# Fitting a minibinder to an NTF2 family protein

The target is a nuclear transport factor 2 (NTF2) family protein from Bacteroidota, or possibly one domain of it.

Target sequence: MPIINVKTDCGNAPKREFLKNFRIAMAKGNHGFLLNSVTDDIVWNVVGGKLTEGKDSYSKELKQVLSNDTKVLTIHQILSHGKEGAINGTIETETGDVIEFSEFYVFQGAKGDKIKSIITYLIQVK

The site lies mostly on its β-strands, where the hydrophobic Leu79, Phe104, Tyr121 and Ile123 sit among polar residues such as His81, Glu84 and Glu100. A helical, 64-residue binder lays its second and third helices against this surface.

Starting binder: NFRDEIRKFKDPRVARQYRKSLKILLRIGKSNPDDEEYREQVRVLYRILRQMFKQKEEKRKKKQ

Folding the sequences together gives this model.
Amino acid sequence: MPIINVKTDCGNAPKREFLKNFRIAMAKGNHGFLLNSVTDDIVWNVVGGKLTEGKDSYSKELKQVLSNDTKVLTIHQILSHGKEGAINGTIETETGDVIEFSEFYVFQGAKGDKIKSIITYLIQVK
Amino acid sequence: NFRDEIRKFKDPRVARQYRKSLKILLRIGKSNPDDEEYREQVRVLYRILRQMFKQKEEKRKKKQ
């Protein structure tokens, strides 16, 4: 059961609320929600790492990522406008690693709730 | 400036993704008169990229 710290207020911004829940689902290992939250042609680009294209590859990569148990998720900022969003924060793993992340999202449309692409920046800081 | 730092990666995919990420932040900032949140996101992104440069350079030096 990860500790969840959200340092920002989503207000009445549905895309900010969705991104918050998406990142929490990743910390909790909710594979079903994460898979259902993306388009069939999802592109996940971990900058300096893997490029994942398509829902099958995305599903397999999620299983690898979710095998790393999250102890603490801290979300610092969530921004959104139209079909675009940005989130940053930190993850502490059960093994004591601390990772800082910054991610950029493109949704299928301004009113759609499926993610079409993700750009992820990660750095282990501890 | 950020362009000069990005060229140090010598990986055109990193440069392309960084430009795309900045464009997303810029569009968000233009639509929101309070641009301090977008500025902080830019600072966070820049800090992460600089640390990635450092870690890549440390690995390259160890292989020499």

All structures and binding outcomes here come from a prediction model, not from measurement. Each round makes substitutions in the binder and is compared with the parent sequence, the best design up to that point.

## Round 1

Ile28 to Thr changes a helix 2 residue resting on target Leu79, Ser80, His81 and Gly85. Ile48 to Ala changes a helix 3 residue lying across target Glu100, Phe101, Ser102, Tyr121 and Ile123.

The pair is predicted to bind worse and is dropped. Thr28 keeps most of its neighbors, but Ala48 reaches only Tyr121 and Ile123. Lost hydrophobic bulk is a plausible cause, though neither substitution is isolated.

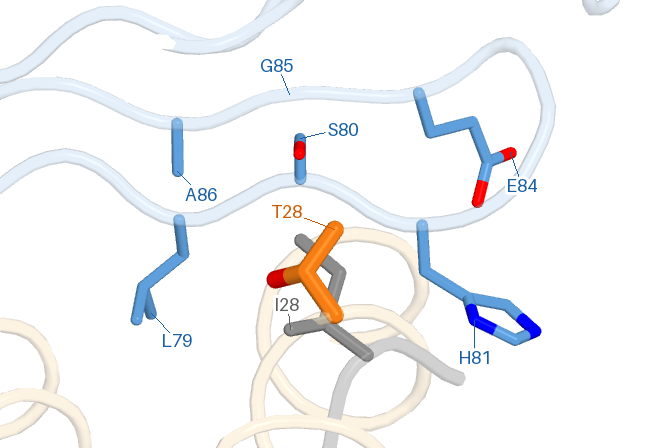
Ile28 to Thr near target Leu79, Ser80 and His81, with the old side chain gray, the new one orange and target residues blue. In every panel, a dashed line is a polar contact in that particular model; the text goes by what most predictions agree on, which may be fewer bonds.

## Round 2

Ile24 to Val shortens a helix 2 side chain that touches target Glu84 and Phe104.

This is computed to be unfavorable. Valine keeps both partners, but binder Lys20 leaves target Ile119 and binder Arg27 packs less against Glu84. The missing methylene probably loosens the local fit, and isoleucine stays.

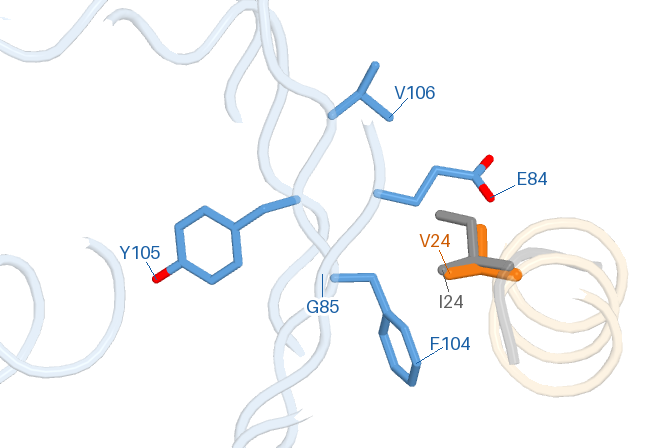
Ile24 to Val beside target Glu84 and Phe104.

## Round 3

Arg13 to Ser replaces a helix 2 residue hydrogen-bonded to the backbone of target Gly49.

Predicted binding is about the same, so the parent sequence stands. Serine makes no steady contact, suggesting that this peripheral bond contributes little.

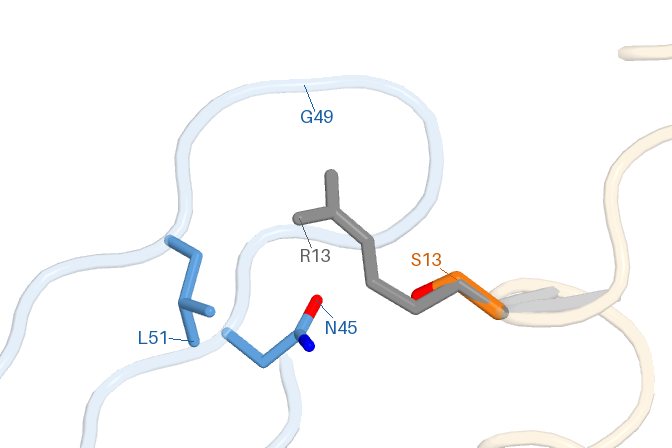
Arg13 to Ser near target Asn45, Gly49 and Leu51.

## Round 4

Glu40 to Pro alters helix 3 where it meets target Gln77.

The substitution is computed to be neutral and is not kept. Proline still touches Gln77, and binder Asp35 gains a salt bridge to target Arg16 while a few helix 2 contacts lapse. Gains and losses may cancel.

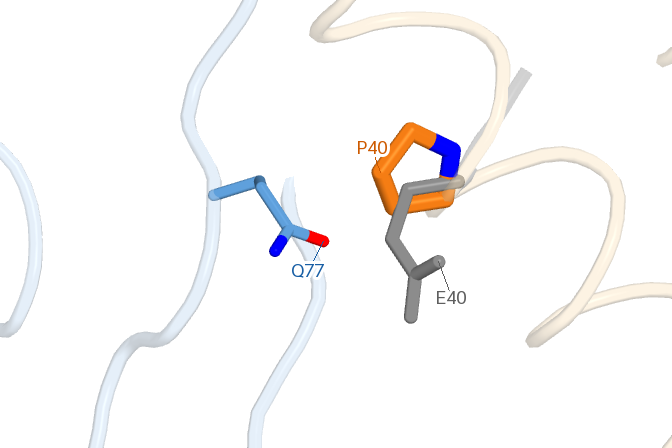
Glu40 to Pro next to target Gln77.

## Round 5

This round combines Tyr18 to Met, Ile24 to Lys, Leu25 to Ser and Glu40 to Ala. Tyr18 makes a backbone hydrogen bond to target Tyr121, Ile24 and Leu25 cover target Phe104, and Glu40 touches target Gln77.

The variant is predicted to bind far worse and is discarded. The model cannot place it reliably, so there are no contacts to read. Putting polar side chains over Phe104 is my suspect, but blame cannot be assigned.

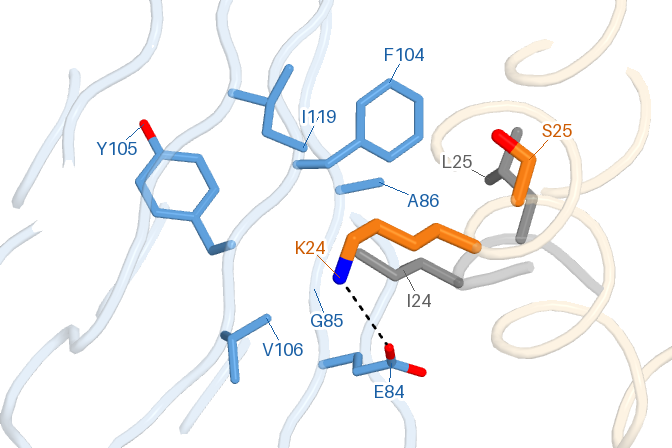
Ile24 to Lys and Leu25 to Ser near target Glu84 and Phe104.

## Round 6

Gln17 to Asn shortens a helix 2 amide that sits against target Asn45, Val47 and Ile119, with a backbone hydrogen bond to target Tyr121.

It is predicted to bind better and becomes the parent sequence. Asparagine keeps the same contacts, and binder Gln41 loses a hydrogen bond to target Asn88, so the contacts do not explain the gain. A shorter, less flexible amide may simply settle more easily.

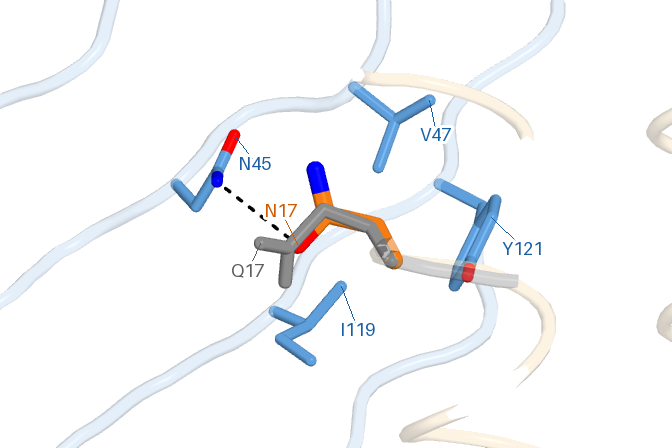
Gln17 to Asn among target Asn45, Val47, Ile119 and Tyr121.

## Round 7

Ile28 to Phe puts a ring in place of a side chain now touching target Leu79, Ser80 and Gly85.

The change is computed to be favorable and is carried forward. Phe28 lies on Leu79 and Ser80 without adding partners, and binder Gln41 loses a bond to the backbone of target Ala86. The contacts offer no clear reason, although a ring could bury more of this patch.

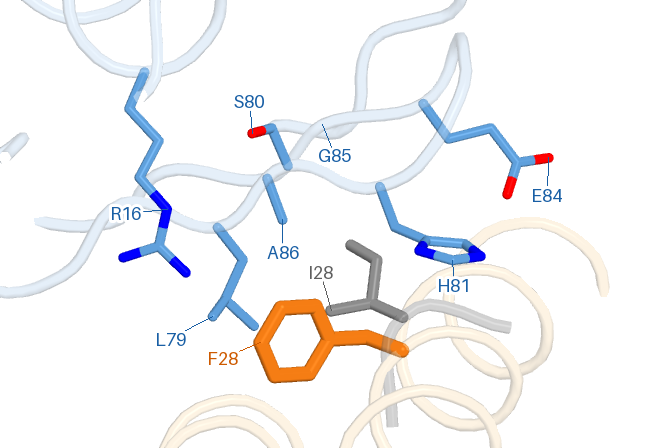
Ile28 to Phe over target Leu79, Ser80 and Gly85.

## Round 8

Gln51 to Arg and Gln55 to His replace helix 3 residues that both touch target Ile123. Gln55 also hydrogen-bonds to the backbone of target Gln124.

Together they are predicted to bind better, and both are kept. Arg51 forms a salt bridge with target Glu100, while His55 stays on Ile123. The pose shifts: binder Phe28 picks up target His81 and Glu84, and binder Glu37 loses its salt bridge to target Arg16. The new charge pair may help, but it cannot be separated from the rest.

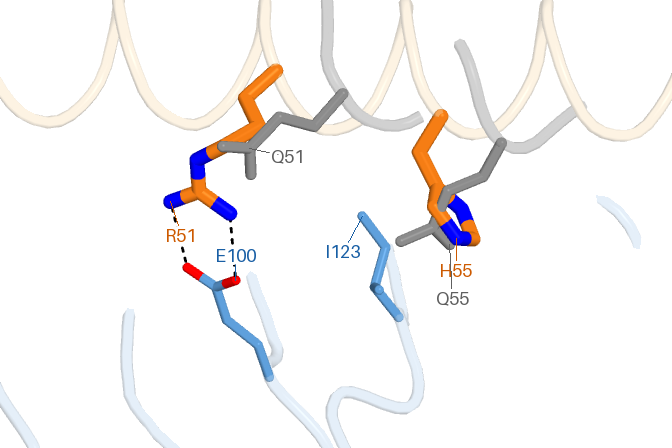
Gln51 to Arg and Gln55 to His near target Glu100 and Ile123, with the old binder laid onto the new pose.

## Round 9

The substitutions are Asn32 to Asp, Tyr38 to Lys, Ile48 to Ser and Lys56 to Gln. Asn32, in a loop, grazes target His81. Tyr38 lies on target Arg16 and Leu79 and bonds to the Ser80 backbone. Ile48 now touches target Asn88, and Lys56 brushes target Val47 and Gly48.

Predicted binding hardly changes, and none is adopted. Ser48 hydrogen-bonds to Asn88 and target Glu100, while Asp32 makes no steady contact and Lys38 no longer packs against Arg16. These changes may offset one another.

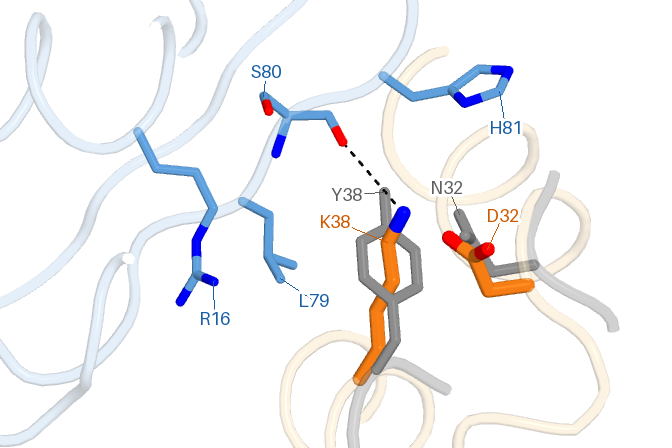
Tyr38 to Lys and Asn32 to Asp near target Arg16, Leu79 and His81.

## Round 10

Tyr18 to Phe, Asn32 to Phe, Tyr38 to Lys and Ile48 to Gln come together. Tyr18 packs against target Tyr121 and bonds to it through the backbone. The other residues sit as before, by target His81, Arg16 and Leu79, and Asn88 respectively.

This set is computed to be favorable and becomes the parent sequence. Phe18 keeps the tyrosine's contacts, and Phe32 now covers Leu79 and His81. Gln48 makes only glancing contact, and Lys38 stays on Leu79 but brings positive charge near Arg16. The added ring at 32 is an attractive explanation, though no variant isolates it.

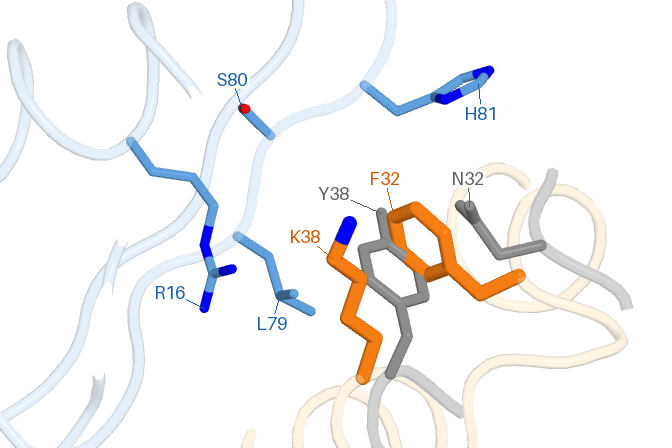
Tyr38 to Lys and Asn32 to Phe near target Arg16, Leu79 and His81.

## Round 11

Arg3 to Glu reverses a charge in helix 1, which has no steady target contact there. Lys20 to Arg changes a residue lying on target Ile119.

The pair is computed to be neutral and is left behind. Glu3 remains out of contact, and Arg20 probably offers Ile119 a similar aliphatic stem.

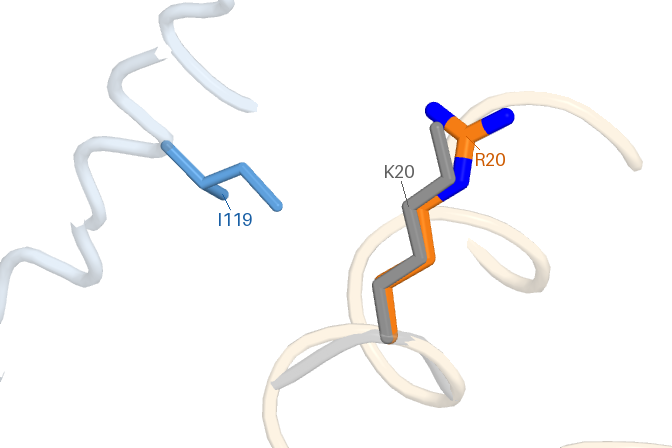
Lys20 to Arg beside target Ile119.

## Round 12

Here Lys20 to Glu accompanies Ser31 to Ala, Gln41 to Met and Lys54 to Arg. Lys20 touches target Ile119, and Ser31 hydrogen-bonds to target His81. Gln41 lies on target Gln77 and Leu79 and bonds to the Ile78 backbone. Lys54 has no steady partner.

The variant is predicted to bind about as well, so the parent sequence remains. Glu20 only skims Ile119, while Ala31 and Met41 keep their packing without the hydrogen bonds, which appear dispensable.

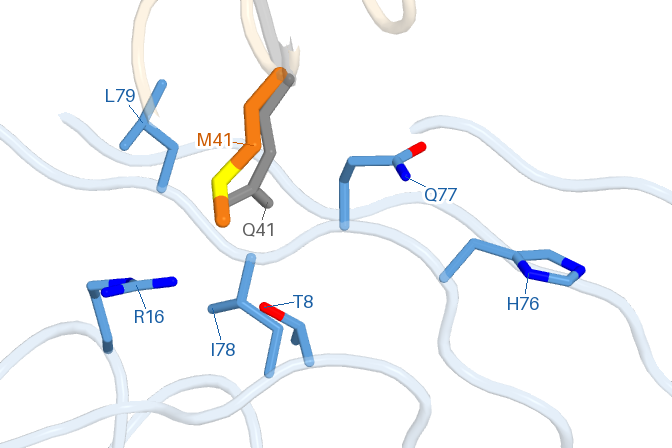
Gln41 to Met near target Gln77, Ile78 and Leu79.

## Round 13

Ser31 to Lys replaces the hydroxyl bonded to target His81 with a long, charged side chain.

The computed effect is neutral, and serine stays. Lys31 still touches His81, although binder Phe32 no longer does, so the position seems accommodating.

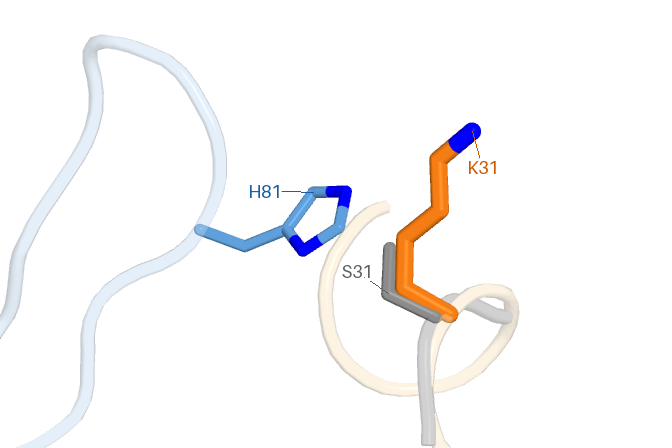
Ser31 to Lys beside target His81.

## Round 14

Arg27 to Ala removes the helix 2 salt bridge to target Glu84.

Predicted binding is essentially unchanged, and the substitution is not kept. Alanine hardly reaches Glu84. The charge pair may be worth little because water competes for both partners.

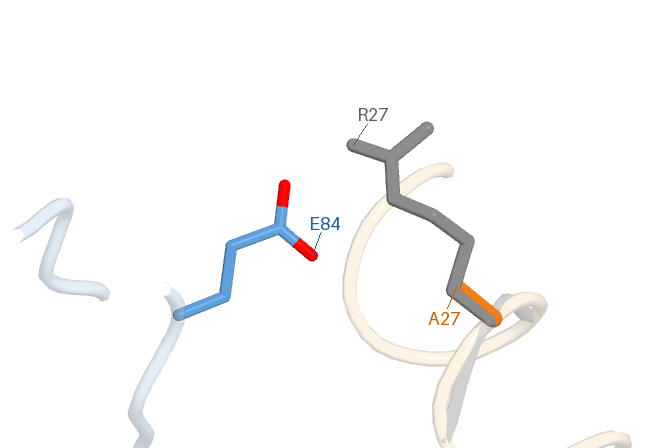
Arg27 to Ala opposite target Glu84.

## Round 15

Ser31 to Ala and Gln41 to Met return as a pair, at the hydrogen bonds to target His81 and the Ile78 backbone.

They are computed to be neutral and are not adopted. Both keep their packing, suggesting that round 12's other substitutions were not masking a large effect.

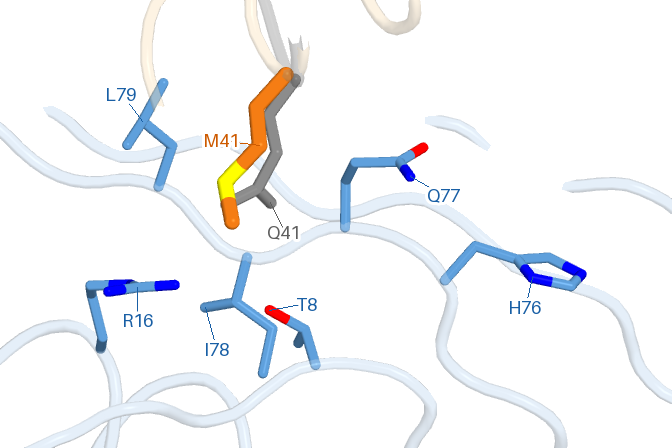
Gln41 to Met by target Gln77, Ile78 and Leu79.

## Round 16

Val14 to Ile enlarges a helix 2 residue resting on target Val47.

It is predicted to bind much like the parent sequence, which is retained. Isoleucine touches the same residue, and its extra carbon apparently finds nothing more to bury.

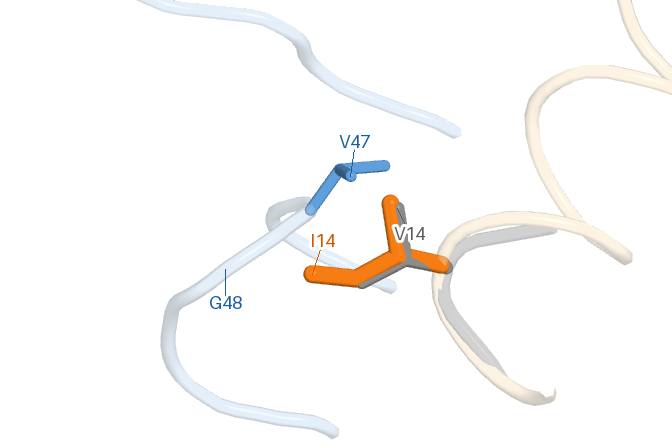
Val14 to Ile near target Val47 and Gly48.

## Round 17

Gln41 to Met now comes alone, replacing the amide that lies on target Gln77 and Leu79 and bonds to the Ile78 backbone.

The computed result is neutral, and glutamine stays. Methionine preserves the packing, so filling the space may matter more than making the bond.

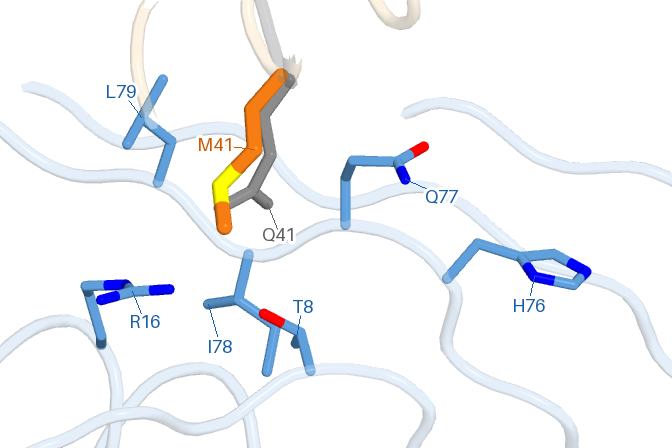
Gln41 to Met against target Gln77 and Leu79.

## Round 18

Arg27 to Leu replaces the salt-bridge partner of target Glu84, and Phe32 to Leu replaces the ring on target Leu79 and His81.

The pair is predicted to bind far worse and is discarded, with no reliable placement on the target. Since Ala27 was tolerated, losing the salt bridge is unlikely to be the whole cause. Leucine at either position, or the combination, could be responsible.

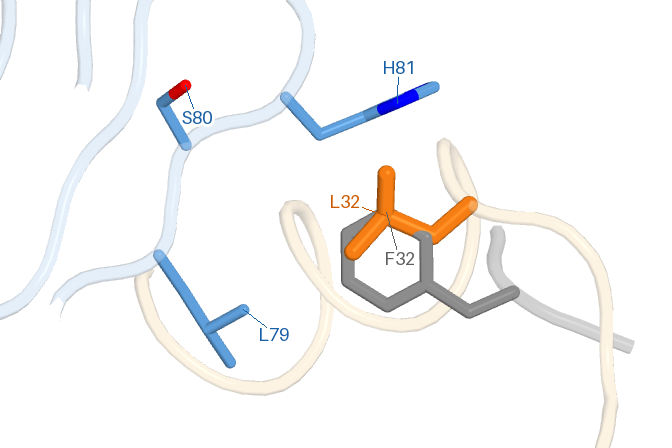
Phe32 to Leu near target Leu79, Ser80 and His81, with the variant laid onto the earlier design's pose.

## What the target wants from a binder

The best design is the one from round 10, carrying Asn17, Phe18, Phe28, Phe32, Lys38, Gln48, Arg51 and His55. It is predicted to bind far better than the start, with a confidently modelled interface.

Final binder: NFRDEIRKFKDPRVARNFRKSLKILLRFGKSFPDDEEKREQVRVLYRQLRRMFKHKEEKRKKKQ

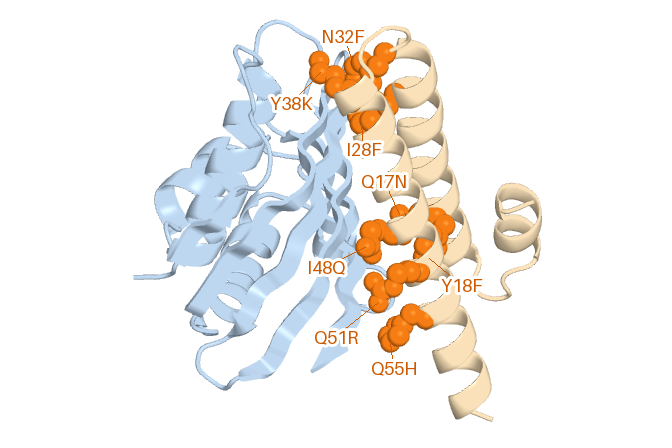
The final complex, with the target pale blue, the binder pale orange and side chains that differ from the start as orange spheres.

The predictions favor hydrophobic cover along the strands. Binder Ile24, Leu25 and Leu49 lie over target Phe104, while binder Phe18, Leu49 and Met52 meet target Tyr121. Around target Leu79 and His81, they favor phenylalanine at binder position 28 and, less certainly, at 32. They also prefer the short amide Asn17 beside target Asn45 and Val47, and the binder pair Arg51 and His55 facing target Glu100 and Ile123.

Polar contacts from binder positions 13, 27, 31 and 41 can be given up with little predicted cost. The predictions argue against shrinking Ile24 and, with less certainty about the individual culprits, against polar residues at 24 and 25 or leucines at both 27 and 32.